# Fitting a nanobody to an ABM domain

A phenylalanine on one of the target's helices sits against the binder's tryptophans, leucine and proline, with a glutamate next door. The target is an ABM domain-containing protein from Actinomycetota, and the binder is a nanobody with loops CDR1, CDR2 and CDR3. All structures and shifts in binding here are computed, not measured.

Target: MFMDKVTTTRDAAEDVWRESRLLDDPPDSLLALLSWEEDGQVTTVSVWESAADRGQVAADRMLPLFERGVLGERHGSPHPVETVRIYLRP

Starting nanobody: QVQLQESGGGLVQPGGSLRLSCAASGSTEGIDLMGWYRQVPGKERELVATIRKSGRTRFADSARGRFTISRGNAKNTVYLQMNNLKPEDTAVYYCWSWDVSEFYYPTWGQGTQVTVSS

Numbering is sequential along each chain. Every change is in the nanobody, and each variant is built from and compared with the reference, the best design so far.

## Variant 1

Problem: What does Phe103Tyr/Tyr105Lys do in CDR3?

Solution: Predicted affinity decreases sharply, and no reliable pose emerges. Phe103 originally lies among target Leu22, Trp48, Arg54, Val57, Ala58 and Met62, while Tyr105 touches target Val6 and His75. Added polarity may suit these surroundings poorly.

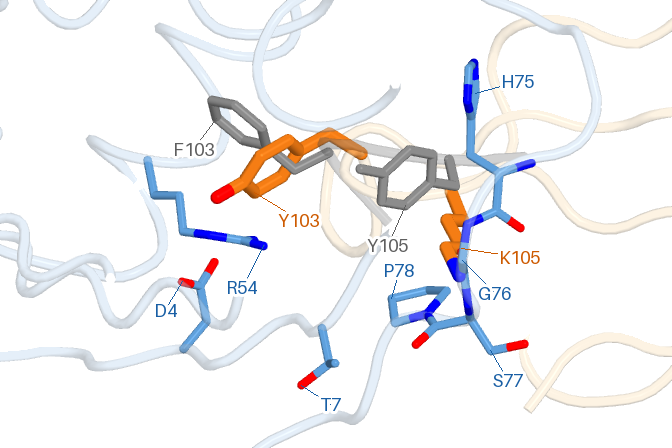
Phe103Tyr/Tyr105Lys overlaid on the reference pose, with old side chains gray, new ones orange and target residues, including Arg54 and His75, blue. In every panel, a dashed line is a polar contact in that particular model; the text goes by what most predictions agree on, which may be fewer bonds.

## Variant 2

Problem: How does the nonpolar pair Phe103Ile/Tyr105Phe fare?

Solution: There is a large decrease in predicted affinity. The binder cannot be placed confidently, suggesting that hydrophobicity alone is insufficient here.

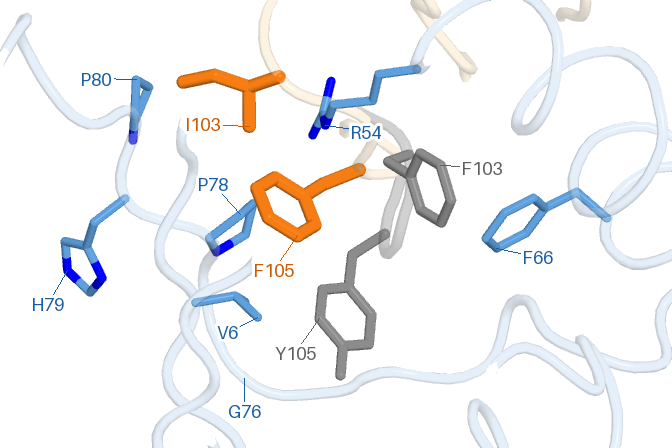
Phe103Ile/Tyr105Phe overlaid on the reference pose near target Val6, Arg54 and Phe66.

## Variant 3

Problem: What follows from Val100Pro/Tyr105Gly in CDR3?

Solution: Predicted affinity decreases, with the pose uncertain. Val100 originally touches target Gly55, Ala58 and Ala59. Proline restricts the backbone while glycine removes Tyr105's packing surface, but their effects are not separated.

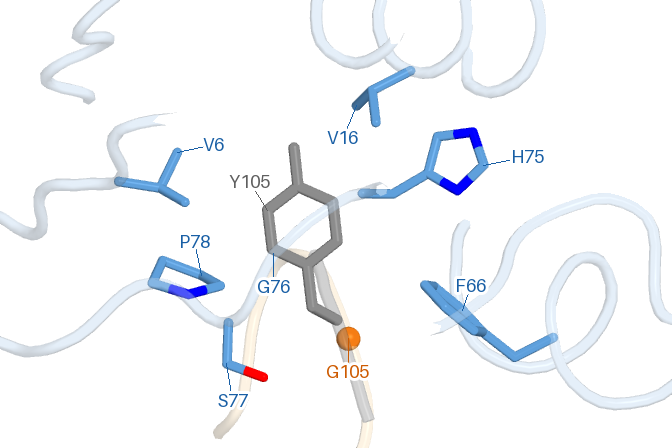
Tyr105Gly near target Val6 and His75.

## Variant 4

Problem: What does Arg58Asn/Ser101Asp do across CDR2 and CDR3?

Solution: Predicted affinity increases, and both changes carry forward. Arg58 lies against target Glu67 and Arg68; Asn58 instead hydrogen-bonds to Glu67's backbone. Asp101 keeps serine's backbone hydrogen bond to target Arg54. A less positive binder may suit these target arginines.

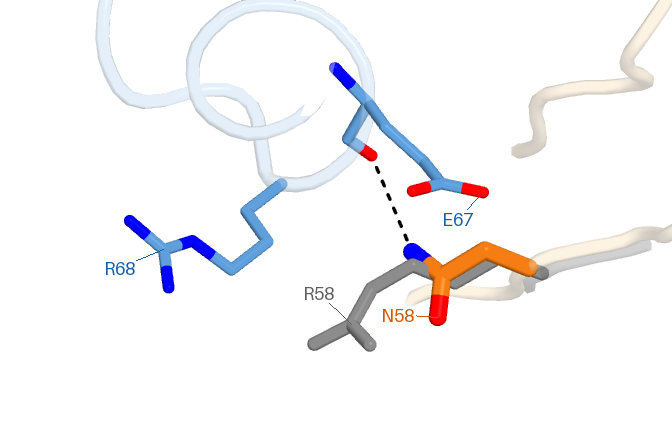
Arg58Asn beside target Glu67 and Arg68.

## Variant 5

Problem: How does Arg52His/Tyr104Thr, in the same loops, compare?

Solution: Predicted affinity decreases steeply, leaving no dependable pose. The changes remove the arginine that forms a salt bridge with target Glu67 and the ring covering target Val6 and Val16. Either could matter.

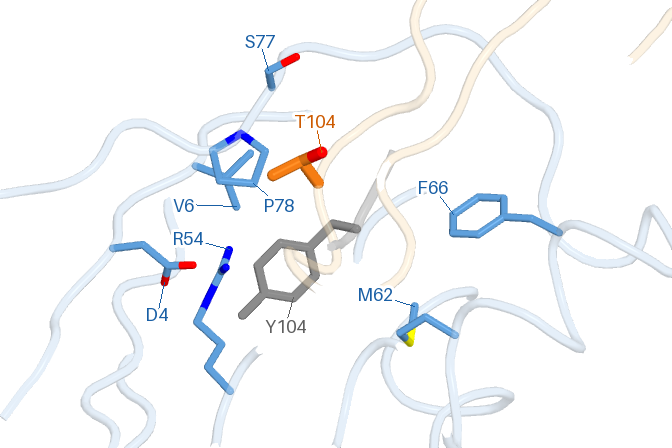
Tyr104Thr overlaid on the reference pose near target Val6 and Met62.

## Variant 6

Problem: What happens when Val100Pro/Pro106Arg relocates CDR3's proline?

Solution: Predicted affinity increases, making this the reference. Pro100 keeps only target Gly55, losing valine's alanine contacts and backbone hydrogen bond to target Arg54. Arg106, like the proline it replaces, touches target Phe66.

Elsewhere, framework Arg45 gains a salt bridge with target Glu73 and the binder's Tyr105 reaches target Arg74 and Ser77, while framework Trp108 leaves target Gly72. These indirect gains may outweigh the losses.

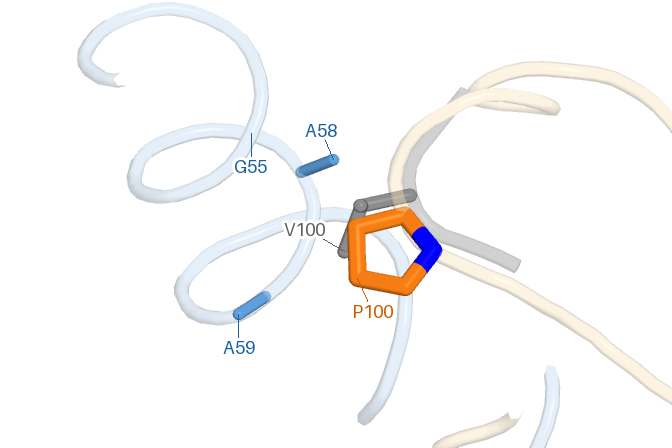
Val100Pro beside target Gly55, Ala58 and Ala59.

## Variant 7

Problem: What is the effect of Arg52His/Tyr105Leu?

Solution: Predicted affinity is about unchanged, so the reference stays. His52 retains target Leu63 but loses the salt bridge to Glu67. Leu105 keeps part of tyrosine's footprint: target Val6, Gly76 and Pro78. Neither that bridge nor that ring appears essential here.

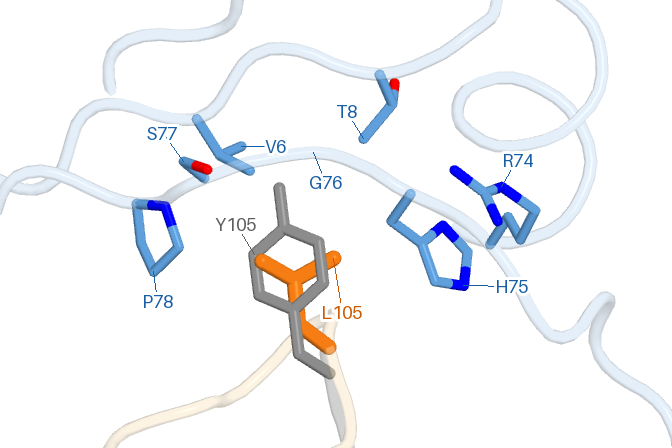
Tyr105Leu near target Val6, Gly76 and Pro78.

## Variant 8

Problem: What comes of Thr50Tyr/Arg56Ser in CDR2?

Solution: Predicted affinity decreases greatly, and placement is unreliable. Thr50 rests against target Glu67, which Arg56 only grazes, so crowding by tyrosine is a plausible cause.

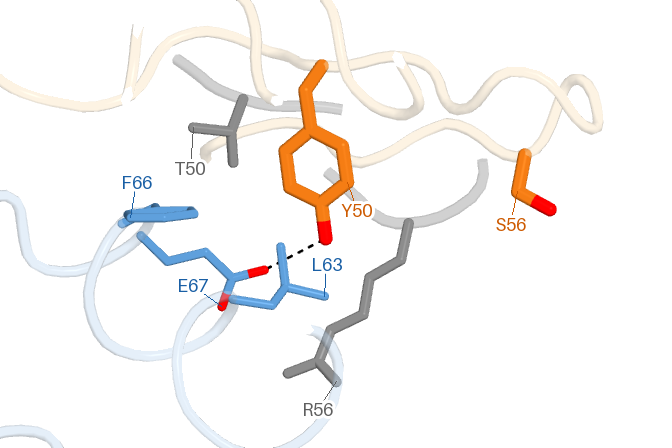
Thr50Tyr/Arg56Ser near target Leu63, Phe66 and Glu67.

## Variant 9

Problem: How do the larger rings of Tyr104Trp/Tyr105Trp fare?

Solution: Predicted affinity holds roughly level, and neither is kept. Trp104 extends beyond target Val6 and Val16 to Thr8, Ala13, Trp17 and Thr44, while Trp105's footprint shrinks to target His75 and Gly76. Gain and loss may cancel.

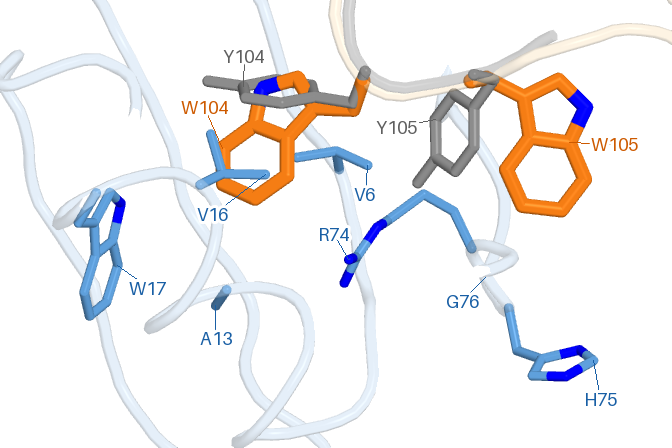
Tyr104Trp/Tyr105Trp near target Val6, Trp17 and His75.

## Variant 10

Problem: What does Arg56Tyr/Phe103Met do?

Solution: It decreases predicted affinity. Position 56 still only brushes target Glu67. Met103 keeps target Trp48, Arg54 and Ala58 but loses Leu22, Val57 and Met62, suggesting that a flexible chain fills this pocket less well than a ring.

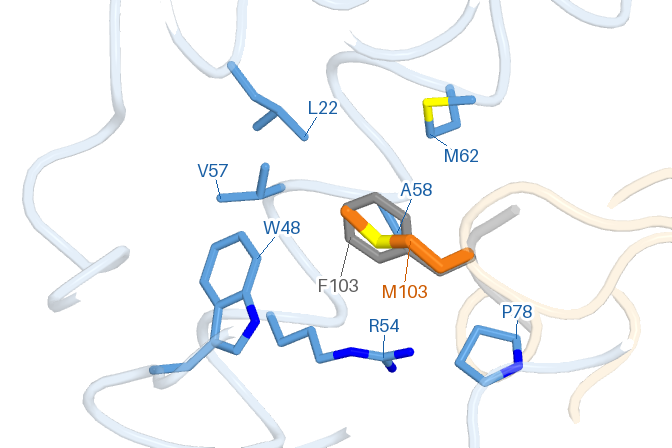
Phe103Met among target Leu22, Trp48 and Met62.

## Variant 11

Problem: Where does Arg52Tyr/Asp101Gln lead?

Solution: Predicted affinity decreases markedly, with no trustworthy pose. Tyrosine may fit poorly where Arg52 meets target Leu63 and Glu67, and glutamine removes a negative charge near target Arg54.

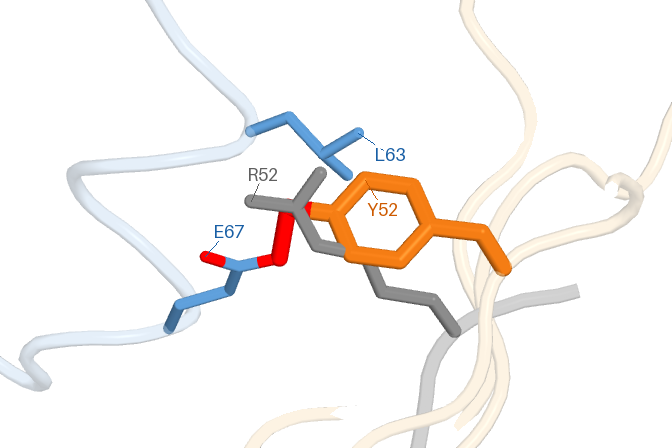
Arg52Tyr beside target Leu63 and Glu67.

## Variant 12

Problem: What results from Trp96Phe/Phe103Leu in CDR3?

Solution: The decrease in predicted affinity is large. Phe96 loses tryptophan's contact with target Phe66, and Leu103 retains only target Arg54 and Ala58. Both smaller side chains probably leave hydrophobic surface uncovered.

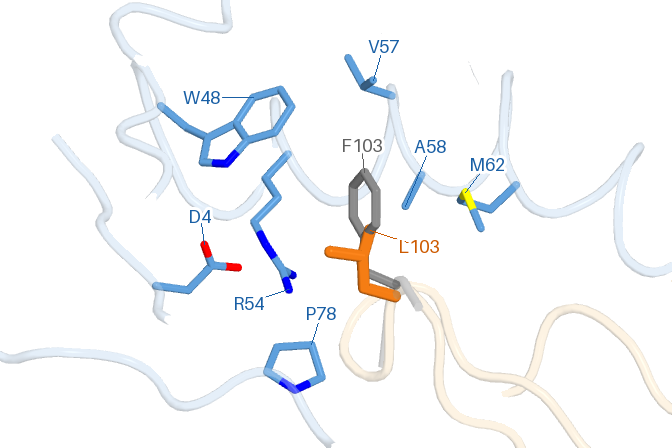
Phe103Leu near target Trp48, Arg54 and Ala58.

## Variant 13

Problem: How does Asn58Tyr/Tyr105Pro compare?

Solution: Predicted affinity decreases sharply, and the pose is unresolved. Tyrosine may disrupt Asn58's hydrogen bond to target Glu67, while proline may distort CDR3 beside the target's Arg74 to Pro78 loop.

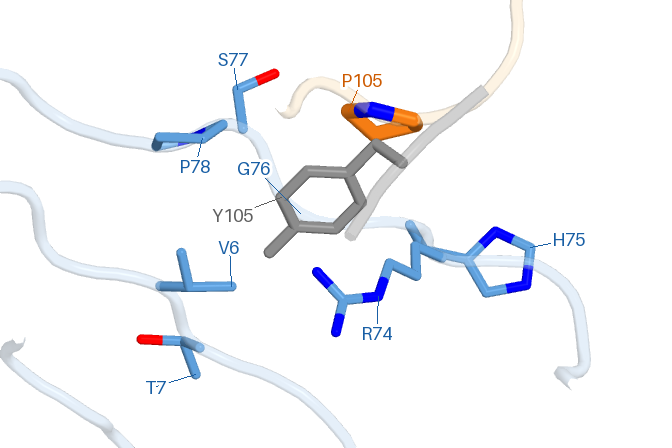
Tyr105Pro near target Val6, Arg74 and Pro78.

## Variant 14

Problem: What happens with Thr50Tyr/Phe103Lys?

Solution: Predicted affinity decreases heavily. No convincing pose remains, but bulk beside target Glu67 and a charge in Phe103's largely nonpolar pocket could both be costly.

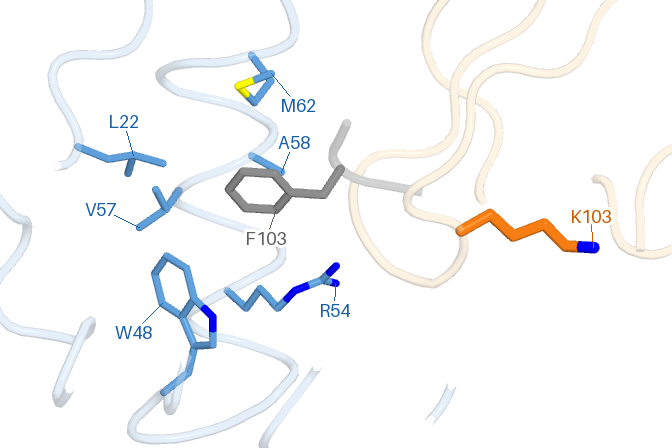
Phe103Lys overlaid on the reference pose among target Leu22, Trp48 and Met62.

## Variant 15

Problem: What does pairing Arg52Tyr/Phe103Leu produce?

Solution: A steep decrease in predicted affinity follows, without a settled pose. The pair may disturb both Arg52's site at target Leu63 and Glu67 and the pocket by target Trp48.

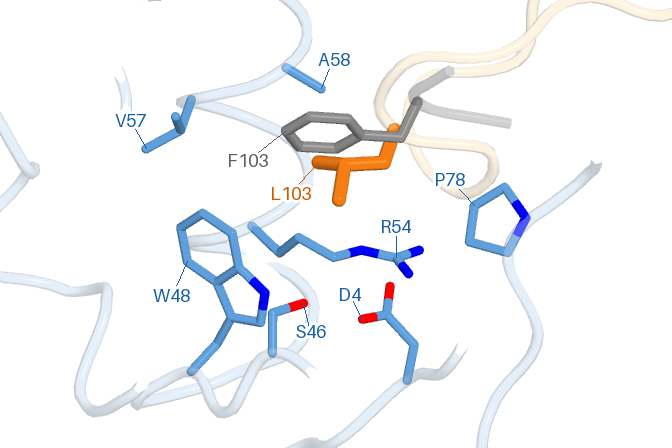
Phe103Leu near target Trp48, Val57 and Ala58.

## Variant 16

Problem: How does Phe103Leu/Tyr105Phe fare?

Solution: Predicted affinity decreases. Phe105 preserves tyrosine's contacts and adds target His75, whereas Leu103 touches only target Arg54. The underfilled pocket is the likelier cause.

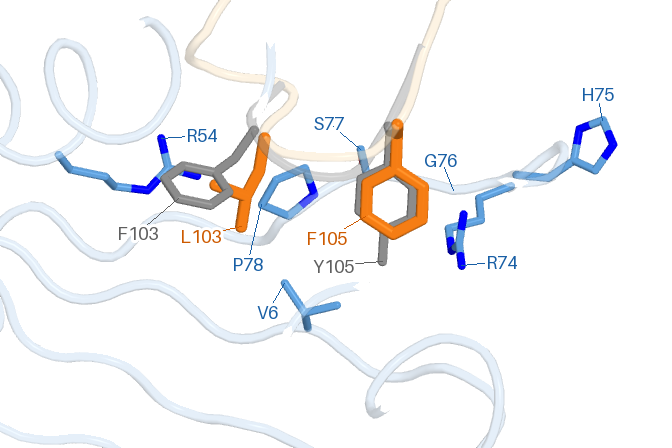
Phe103Leu/Tyr105Phe near target Val6, Arg54 and His75.

## Variant 17

Problem: What do the amides of Thr50Asn/Pro100Gln bring?

Solution: Predicted affinity decreases greatly. Asn50 adds a hydrogen bond to target Glu67's backbone, but Gln100 leaves target Gly55 and the binder shifts. Despite new contacts elsewhere, its Leu33 loses target Phe66 and its Phe103 loses target Leu22. New hydrogen bonds apparently cannot repay the displaced packing.

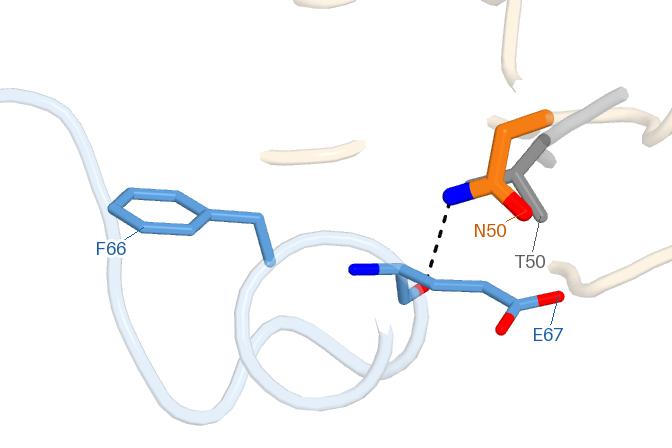
Thr50Asn beside target Phe66 and Glu67.

## Variant 18

Problem: What does Asp32Leu/Asp99Ser do across CDR1 and CDR3?

Solution: Predicted affinity increases, and both changes are kept. Leu32 settles against target Leu63, which aspartate scarcely reaches; position 99 has no stable contact before or after. The nonpolar match is a plausible explanation, though removing negative charge may also help.

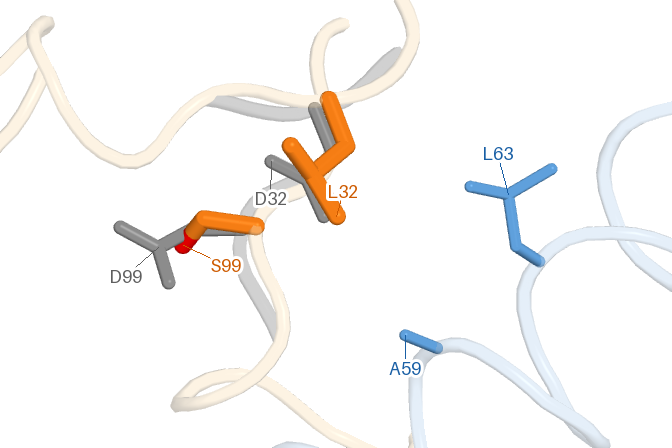
Asp32Leu/Asp99Ser near target Ala59 and Leu63.

## What this target wants

The best design is variant 18, carrying Asp32Leu/Arg58Asn/Asp99Ser/Val100Pro/Ser101Asp/Pro106Arg. Its predicted affinity is far above the start's, and its interface is modelled with moderate confidence.

Final nanobody: QVQLQESGGGLVQPGGSLRLSCAASGSTEGILLMGWYRQVPGKERELVATIRKSGRTNFADSARGRFTISRGNAKNTVYLQMNNLKPEDTAVYYCWSWSPDEFYYRTWGQGTQVTVSS

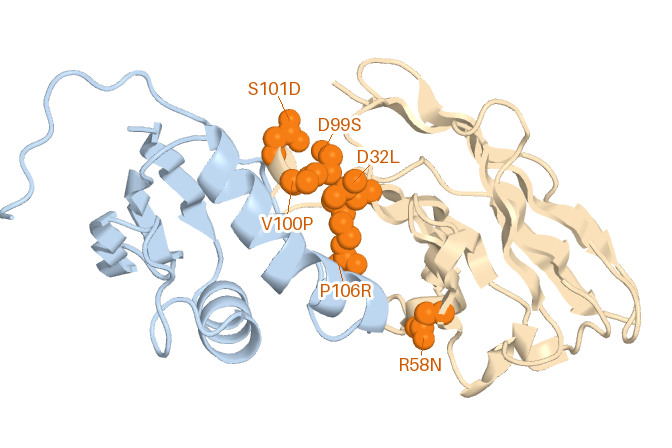
The final complex, with the target pale blue, the binder pale orange and changed side chains as orange spheres.

The predictions favor a hydrophobic core: the binder's Phe103 in the pocket by target Trp48, Trp96 and Trp98 against target Phe66, and Leu32 and Leu33 against target Leu63. Position 104 appears to suit an aromatic ring, while 105 accepts tyrosine, leucine or tryptophan.

Around that core, they favor compact Thr50 and hydrogen-bonding Asn58 at target Glu67, Pro100 and Asp101 by target Gly55 and Arg54, and Arg45 opposite target Glu73. The binder's Arg106 ends up hydrogen-bonded to the backbone of target Leu71 and Gly72.

Because changes come in pairs, individual preferences remain inferences. The predictions argue most consistently against replacing Phe103, and also caution against tyrosine at binder positions 50 or 52, smaller residues at 96 or 104, and lysine, glycine or proline at 105.